A binder for this site on a bacterial PTS EIIA type-2 domain-containing protein faced a mixed chemical problem. Methionine, isoleucine and leucine side chains offered nonpolar surface, but they lay among arginine, histidines, aspartates and loop backbone, polar groups that are costly to bury without a partner.

Target sequence: MDLTDNLKRQNIFLKAKSTNRWDLINEMVDLAAKNREVEPSDSDEIKKSLIDREKSMSTGIGNGVAIPHCTTAKVQDIIIVISIIPRGLDFDSIDNQPVKIVILLLVPKNKLTQHIKTLANIAKLMSNENLRNKLLAIKTPDGIIKTIKDFEKVKR

Starting minibinder, 65 residues: ESLPLRILNEMERQVKKAYRAIKYIFNNKKLSKKEKKEGIDTLFGLYQALDFVEAAQKAVRKAEQ

Folding the sequences together gives this model.
Amino acid sequence: MDLTDNLKRQNIFLKAKSTNRWDLINEMVDLAAKNREVEPSDSDEIKKSLIDREKSMSTGIGNGVAIPHCTTAKVQDIIIVISIIPRGLDFDSIDNQPVKIVILLLVPKNKLTQHIKTLANIAKLMSNENLRNKLLAIKTPDGIIKTIKDFEKVKR
Amino acid sequence: ESLPLRILNEMERQVKKAYRAIKYIFNNKKLSKKEKKEGIDTLFGLYQALDFVEAAQKAVRKAEQ
Repeated sequence: MDLTDNLKRQNIFLKAKSTNRWDLINEMVDLAAKNREVEPSDSDEIKKSLIDREKSMSTGIGNGVAIPHCTTAKVQDIIIVISIIPRGLDFDSIDNQPVKIVILLLVPKNKLTQHIKTLANIAKLMSNENLRNKLLAIKTPDGIIKTIKDFEKVKR
Repeated sequence: ESLPLRILNEMERQVKKAYRAIKYIFNNKKLSKKEKKEGIDTLFGLYQALDFVEAAQKAVRKAEQ
């Protein structure tokens, strides 16, 4: 599955104000609720699920990337929210480096196999240093989506 | 607690123990580029294991209520 198949420009968050990973997760869920990707009444449950999962084992995969995620019955399709934070945030990453690219993933409970494949595809895509560097410089949601899509089409 | 939950809790503990070992190695040993990639691949295996265990814990707890 290509990441951009489920990525909408409204869910690209370039103006995050959070100073820690917990507040950032809350901000990203609030954006998803504002955009009707999740019901606002479900926001607190989804935030708790994401935070519990992140506390269980950090999703900071190194190279400035984190992928906070959870499974939930409260979404019907995979929901992706991307935040680019050039200043960096602490995510307790595997390499102890700050995170600058955060890909938040909400997965329906009945799509656990697709969840695993989606995480693997994100990791493969984010292993590309040129993509990561370009994403840090882009200032528009449409630019983020186009760049990710271009790299998805070039990979073999 | 029930036997299924005792088993799943032990699995979770072992996955977290493996994660701490990977993190220790990444930050205290010199790793080649290949070894770093292998470590990240292993980390993803642990994410998959943890995500499955936590889903199973949730399902068992719900069924036992």

The binder met the site with two helices. Each candidate was made from the working design, the best up to that point, and compared with it. All structures and effects on binding were computed with a model, not measured.

## Candidate 1: Q48M

Gln48, on the binder's second helix, rested against the target's Ile116. Predicted binding after Q48M remained comparable. Methionine reached the target's His115 and Leu119 as well as Ile116, but binder Phe52 lost touch with Leu112 and Ile116. Gain and loss may have cancelled, and the edit was not kept.

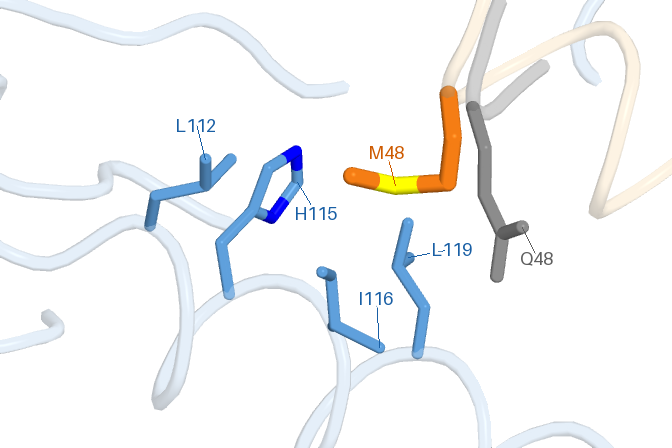
Q48M is shown with the old side chain gray, the new one orange, and target residues Leu112, His115, Ile116 and Leu119 blue. The close-ups each come from a single predicted structure, whose polar contacts are dashed; only those that persist from model to model count as bonds in the text.

## Candidate 2: Y47I and E54F

On the second helix, Tyr47 lay across the target's Met57, Ser58, Thr59 and Ile61 and hydrogen-bonded to the Ser58 backbone, while Glu54 hydrogen-bonded to target Ser56. The takeaway for Y47I with E54F was that predicted binding improved.

Ile47 touched only Met57, and Phe54 lay against the target's Arg53 and Ser56. An aromatic ring can pair well with arginine, which may have outweighed the lost hydrogen bonds, although neither edit was tested alone. Both entered the working design.

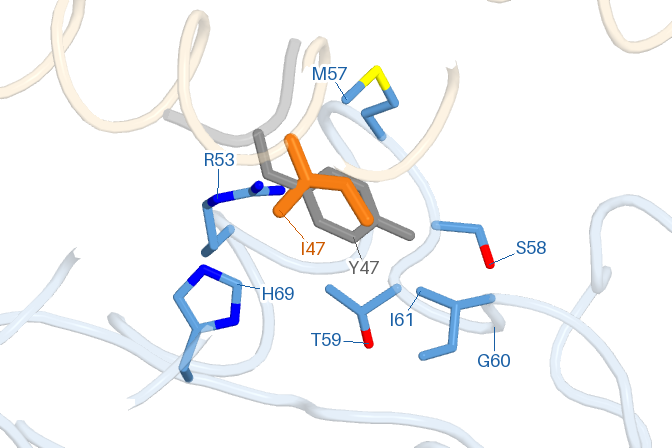
Y47I is shown with target residues Arg53, Met57, Ser58, Thr59 and Ile61.

## Candidate 3: F26I and D51G

Phe26, on the first helix, covered the target's Ile94 and Asp95. Asp51, on the second, formed a salt bridge with target Arg53 and hydrogen bonds with His69 and His115. Together, F26I and D51G greatly weakened predicted binding.

The binder could not be placed reliably, so its new contacts were unknown. Removing a carboxylate with three polar partners was a plausible cause, though the missing ring may have contributed. Neither edit was kept.

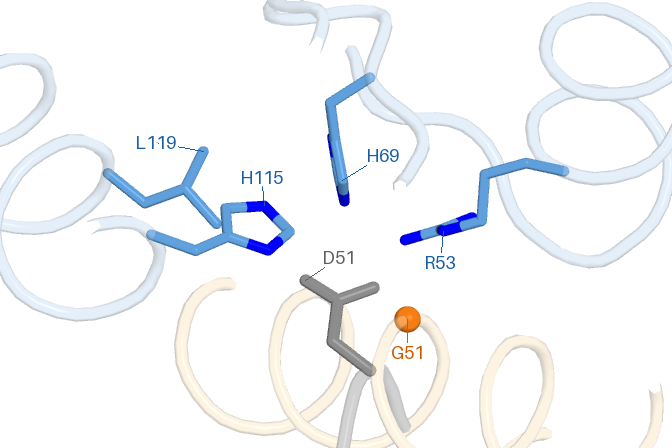
D51G is shown with target residues Arg53, His69, His115 and Leu119.

## Candidate 4: K16Y

Lys16, on the first helix, leaned on the target's Ser56. Modelled binding of the target improved after K16Y. Tyrosine touched the same serine, so the contacts did not explain the gain. An uncharged, more hydrophobic side chain may simply have been easier to bury there. The edit was carried forward.

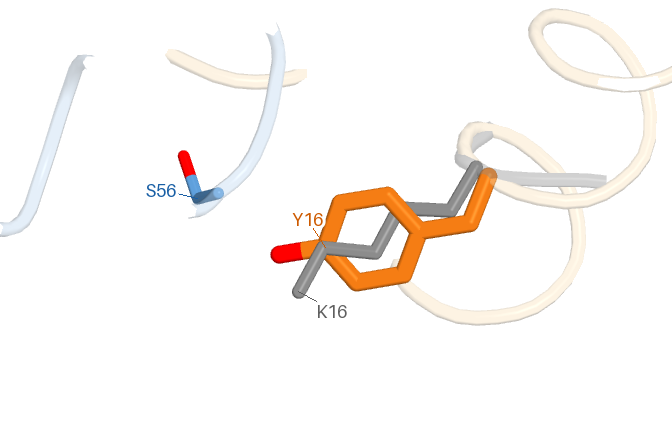
K16Y is shown beside target Ser56.

## Candidate 5: I22L and F44V

Ile22, on the first helix, touched the target's Ile94, and Phe44, on the second, met a target helix at Leu119, Ala120 and Ala123. For I22L with F44V, the prediction was stronger binding.

Leu22 stayed on Ile94, while Val44 sat between the target's Ile61 and Ala123, and binder Gln48 settled against target Ile116. Valine may have fitted the space better, or leucine may have steadied its helix. The two edits joined the working design together.

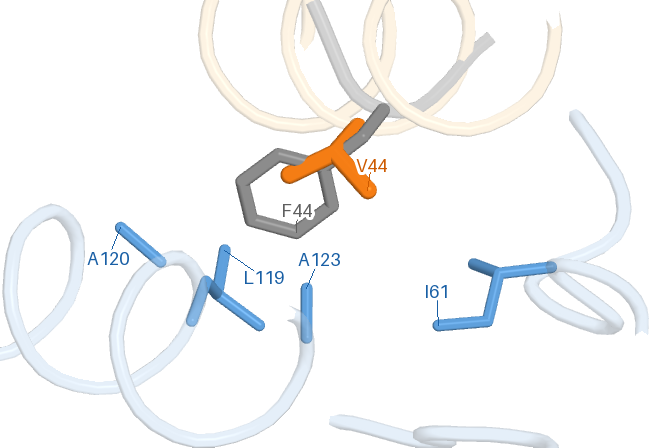
F44V is shown with target residues Ile61, Leu119, Ala120 and Ala123.

## Candidate 6: K36Y

Lys36, on the second helix, had no lasting contact with the target. K36Y left predicted binding essentially unchanged. Tyrosine lay against the target's Asn63 and Asp95 and hydrogen-bonded to both, while binder Tyr16 left target Ser56. The new bonds may only have replaced bonds to water. Lys36 stayed.

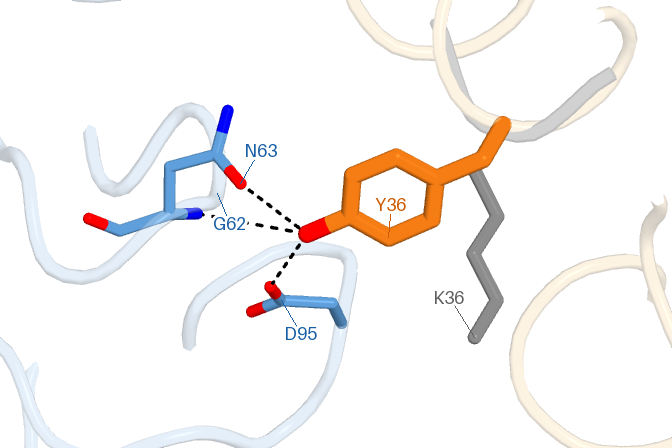
K36Y is shown with target residues Gly62, Asn63 and Asp95.

## Candidate 7: L22M and D51L

Leu22 touched the target's Ile94, and Asp51 engaged its Arg53, His69 and His115. After L22M and D51L, computed binding deteriorated sharply, and no dependable structure of the complex emerged. Leucine is close to aspartate in size but can form neither its salt bridge nor its side-chain hydrogen bonds. This second setback pointed to the carboxylate, although another edit again accompanied its removal. Both edits were dropped.

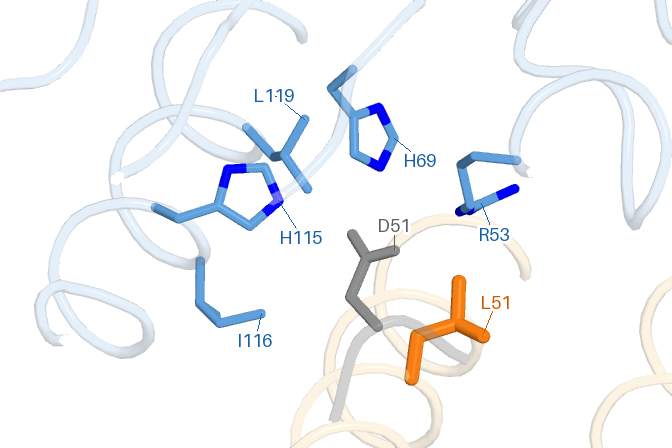
D51L, overlaid on the earlier design's pose, is shown with target residues Arg53, His69 and His115.

## Candidate 8: I40V

Ile40, on the second helix, contacted the target's Ile61. The result for I40V was that predicted binding held steady. Valine preserved the contact, suggesting that isoleucine's extra carbon added little. The working design retained Ile40.

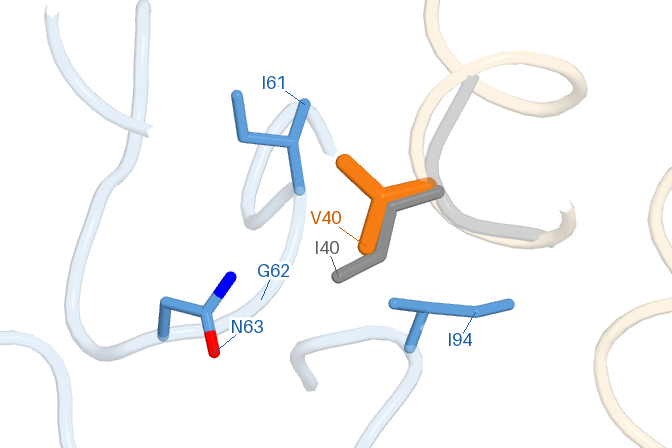
I40V is shown with target residues Ile61, Gly62, Asn63 and Ile94.

## Candidate 9: Y16L

Tyr16 rested on the target's Ser56. Y16L left modelled binding about the same. Leucine met the target's Met57 instead, which also gained binder Leu46 as a neighbor and lost Val15. Tyrosine's advantage over lysine therefore seemed not to require a ring. The edit was not adopted.

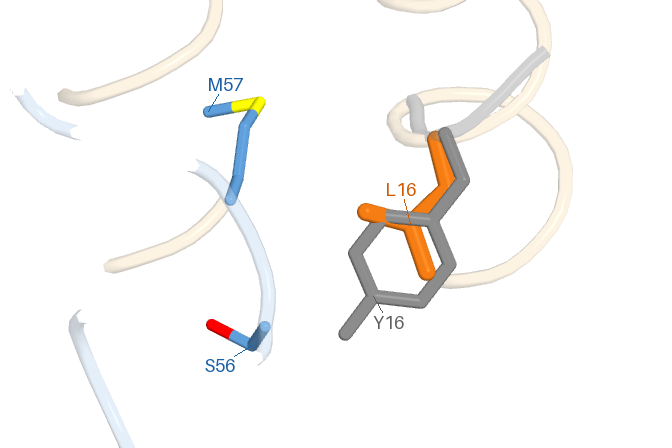
Y16L is shown with target residues Ser56 and Met57.

## Candidate 10: L43V and I47Q

On the second helix, Leu43 spanned the target's Ile61 and Ile94, and Ile47 touched its Met57. Predicted binding after L43V and I47Q remained comparable.

Val43 still reached both isoleucines. Gln47 kept the Met57 contact and hydrogen-bonded to target Arg53 and the Ser58 backbone, perhaps just repaying the cost of burying its amide. Neither edit was carried forward.

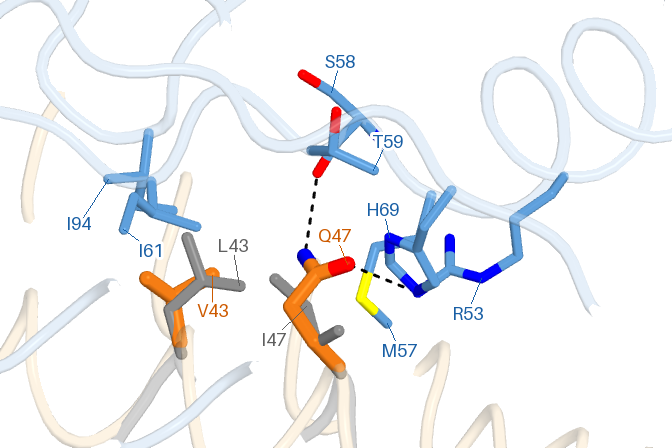
I47Q and L43V are shown with target residues Arg53, Met57, Ser58, Ile61 and Ile94.

## Candidate 11: L43F and K58G

Leu43 lay against the target's Ile61 and Ile94, whereas binder Lys58, farther along the second helix, had no regular partner on the target. For L43F with K58G, computed binding held steady. Phe43 added target Met57 to the existing contacts, and Gly58 remained uninvolved. Position 43 appeared to accept nonpolar side chains of several sizes. The working design stood.

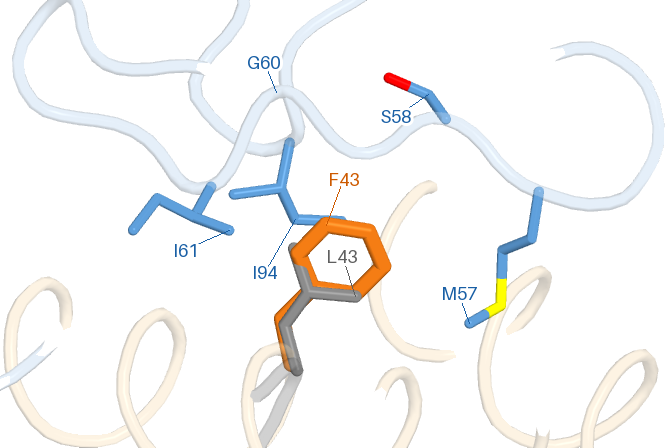
L43F is shown with target residues Met57, Ile61 and Ile94.

## Candidate 12: V44S and F54M

Val44 sat against the target's Ile61 and Ala123, and Phe54 against its Arg53. V44S and F54M together weakened predicted binding. Both replacements only grazed those partners. Serine probably suited the nonpolar patch poorly, and methionine lacked a flat face for the arginine, but their shares of the loss could not be separated. Neither was kept.

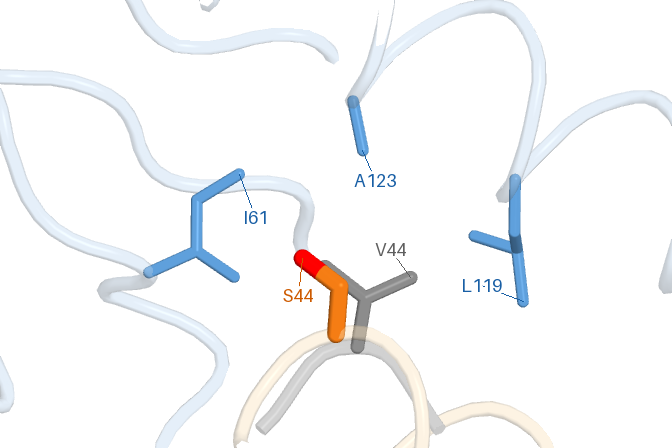
V44S is shown with target residues Ile61, Leu119 and Ala123.

## Candidate 13: F26R and L50S

Phe26 covered the target's Ile94 and Asp95, and Leu50, on the second helix, pressed against its Arg53 and Met57. Modelled binding fell steeply after F26R and L50S.

Arg26 retained both of the ring's partners, whereas Ser50 merely brushed the target's Arg53, Ser56 and Met57. This suggested lost packing at position 50 as a cause, without excluding a cost from the new arginine. The pair was set aside.

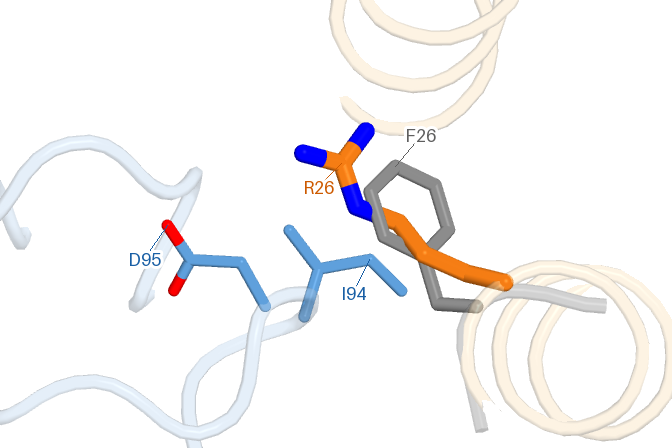
F26R is shown with target residues Ile94 and Asp95.

## Candidate 14: Y19W and F54D

Tyr19, on the first helix, touched the target's Met57, and Phe54 its Arg53. The takeaway for Y19W with F54D was weaker predicted binding.

Trp19 remained on Met57, but Asp54 found no stable partner, even with the oppositely charged arginine nearby. That fitted a preference for a ring at position 54, though tryptophan's bulk may also have mattered, since binder Val15 and Ile47 both lost contact with Met57. Neither edit was retained.

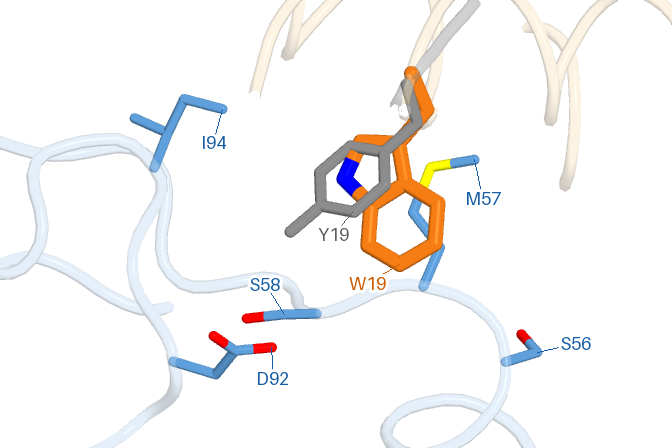
Y19W is shown with target residues Ser56, Met57, Ser58, Asp92 and Ile94.

## Candidate 15: L50G

Leu50 lay against the target's Arg53 and Met57. L50G severely weakened predicted binding and left the binder's placement uncertain. As a lone edit, it tied the loss to position 50. Glycine can loosen a helix, but missing nonpolar bulk would account for the earlier serine result as well. Leu50 stayed.

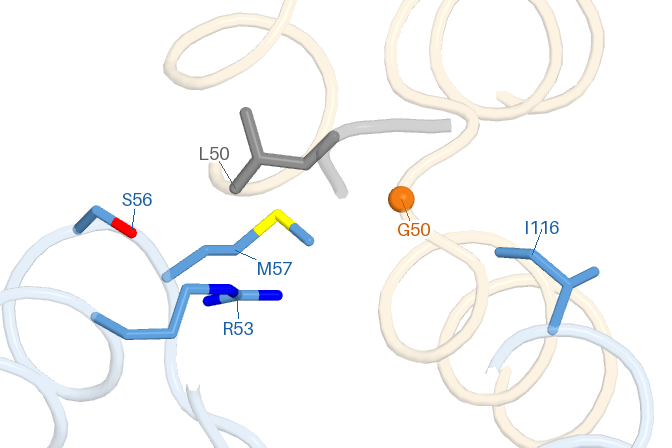
L50G, overlaid on the earlier design's pose, is shown with target residues Arg53, Ser56, Met57 and Ile116.

## Candidate 16: Y16M

Tyr16 contacted the target's Ser56. Computed binding after Y16M remained comparable. Like leucine, methionine shifted to target Met57, while binder Val15 and Ile47 lost touch with that residue. The position again seemed tolerant of different uncharged, largely hydrophobic shapes. The edit was not taken up.

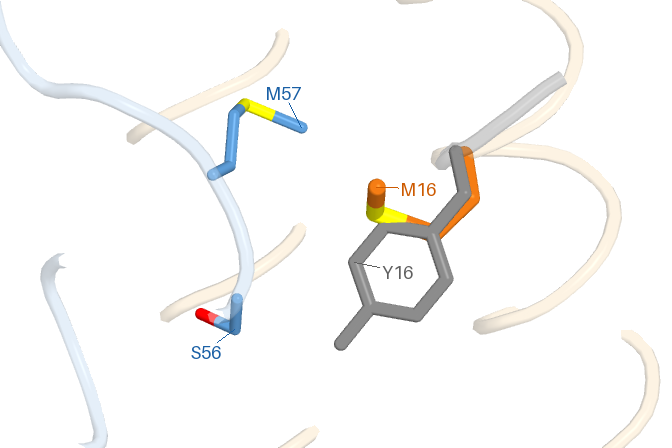
Y16M is shown with target residues Ser56 and Met57.

## What the target favored

Candidate 5 was the overall best. It carried K16Y, I22L, F44V, Y47I and E54F, and was predicted to bind far better than the start, through a confidently modelled interface.

Final sequence: ESLPLRILNEMERQVYKAYRALKYIFNNKKLSKKEKKEGIDTLVGLIQALDFVFAAQKAVRKAEQ

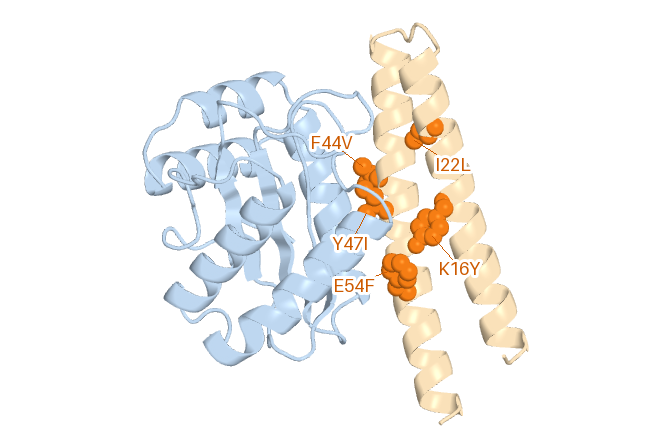
The whole final complex is shown with the target pale blue, the binder pale orange, and side chains that differ from the start as orange spheres.

Above all, the predictions favored a nonpolar and a charged residue side by side on the binder's second helix: leucine at 50, against the target's Arg53 and Met57, and aspartate at 51, bonded to its Arg53, His69 and His115. The case for Asp51 rested on paired edits, as did the preferences for an aromatic ring at 54 and a compact hydrophobic residue at 44.

Around this center, binder Leu22, Phe26, Ile40 and Leu43 covered the target's Ile94 and Ile61, Tyr19 rested on its Met57, and binder Lys23 and Asn27 supplied polar links to the target loop bearing Asp92 and Asn96. Position 16 favored tyrosine, leucine or methionine over lysine. There was room for valine at 40, valine or phenylalanine at 43, and glutamine at 47, while extra contacts from 36 or 48 brought no clear predicted gain.

The predictions argued against a tiny or polar residue at 50 and against removing the carboxylate at 51. Less firmly, they also disfavored serine at 44 and an acidic or flexible substitute for the ring at 54.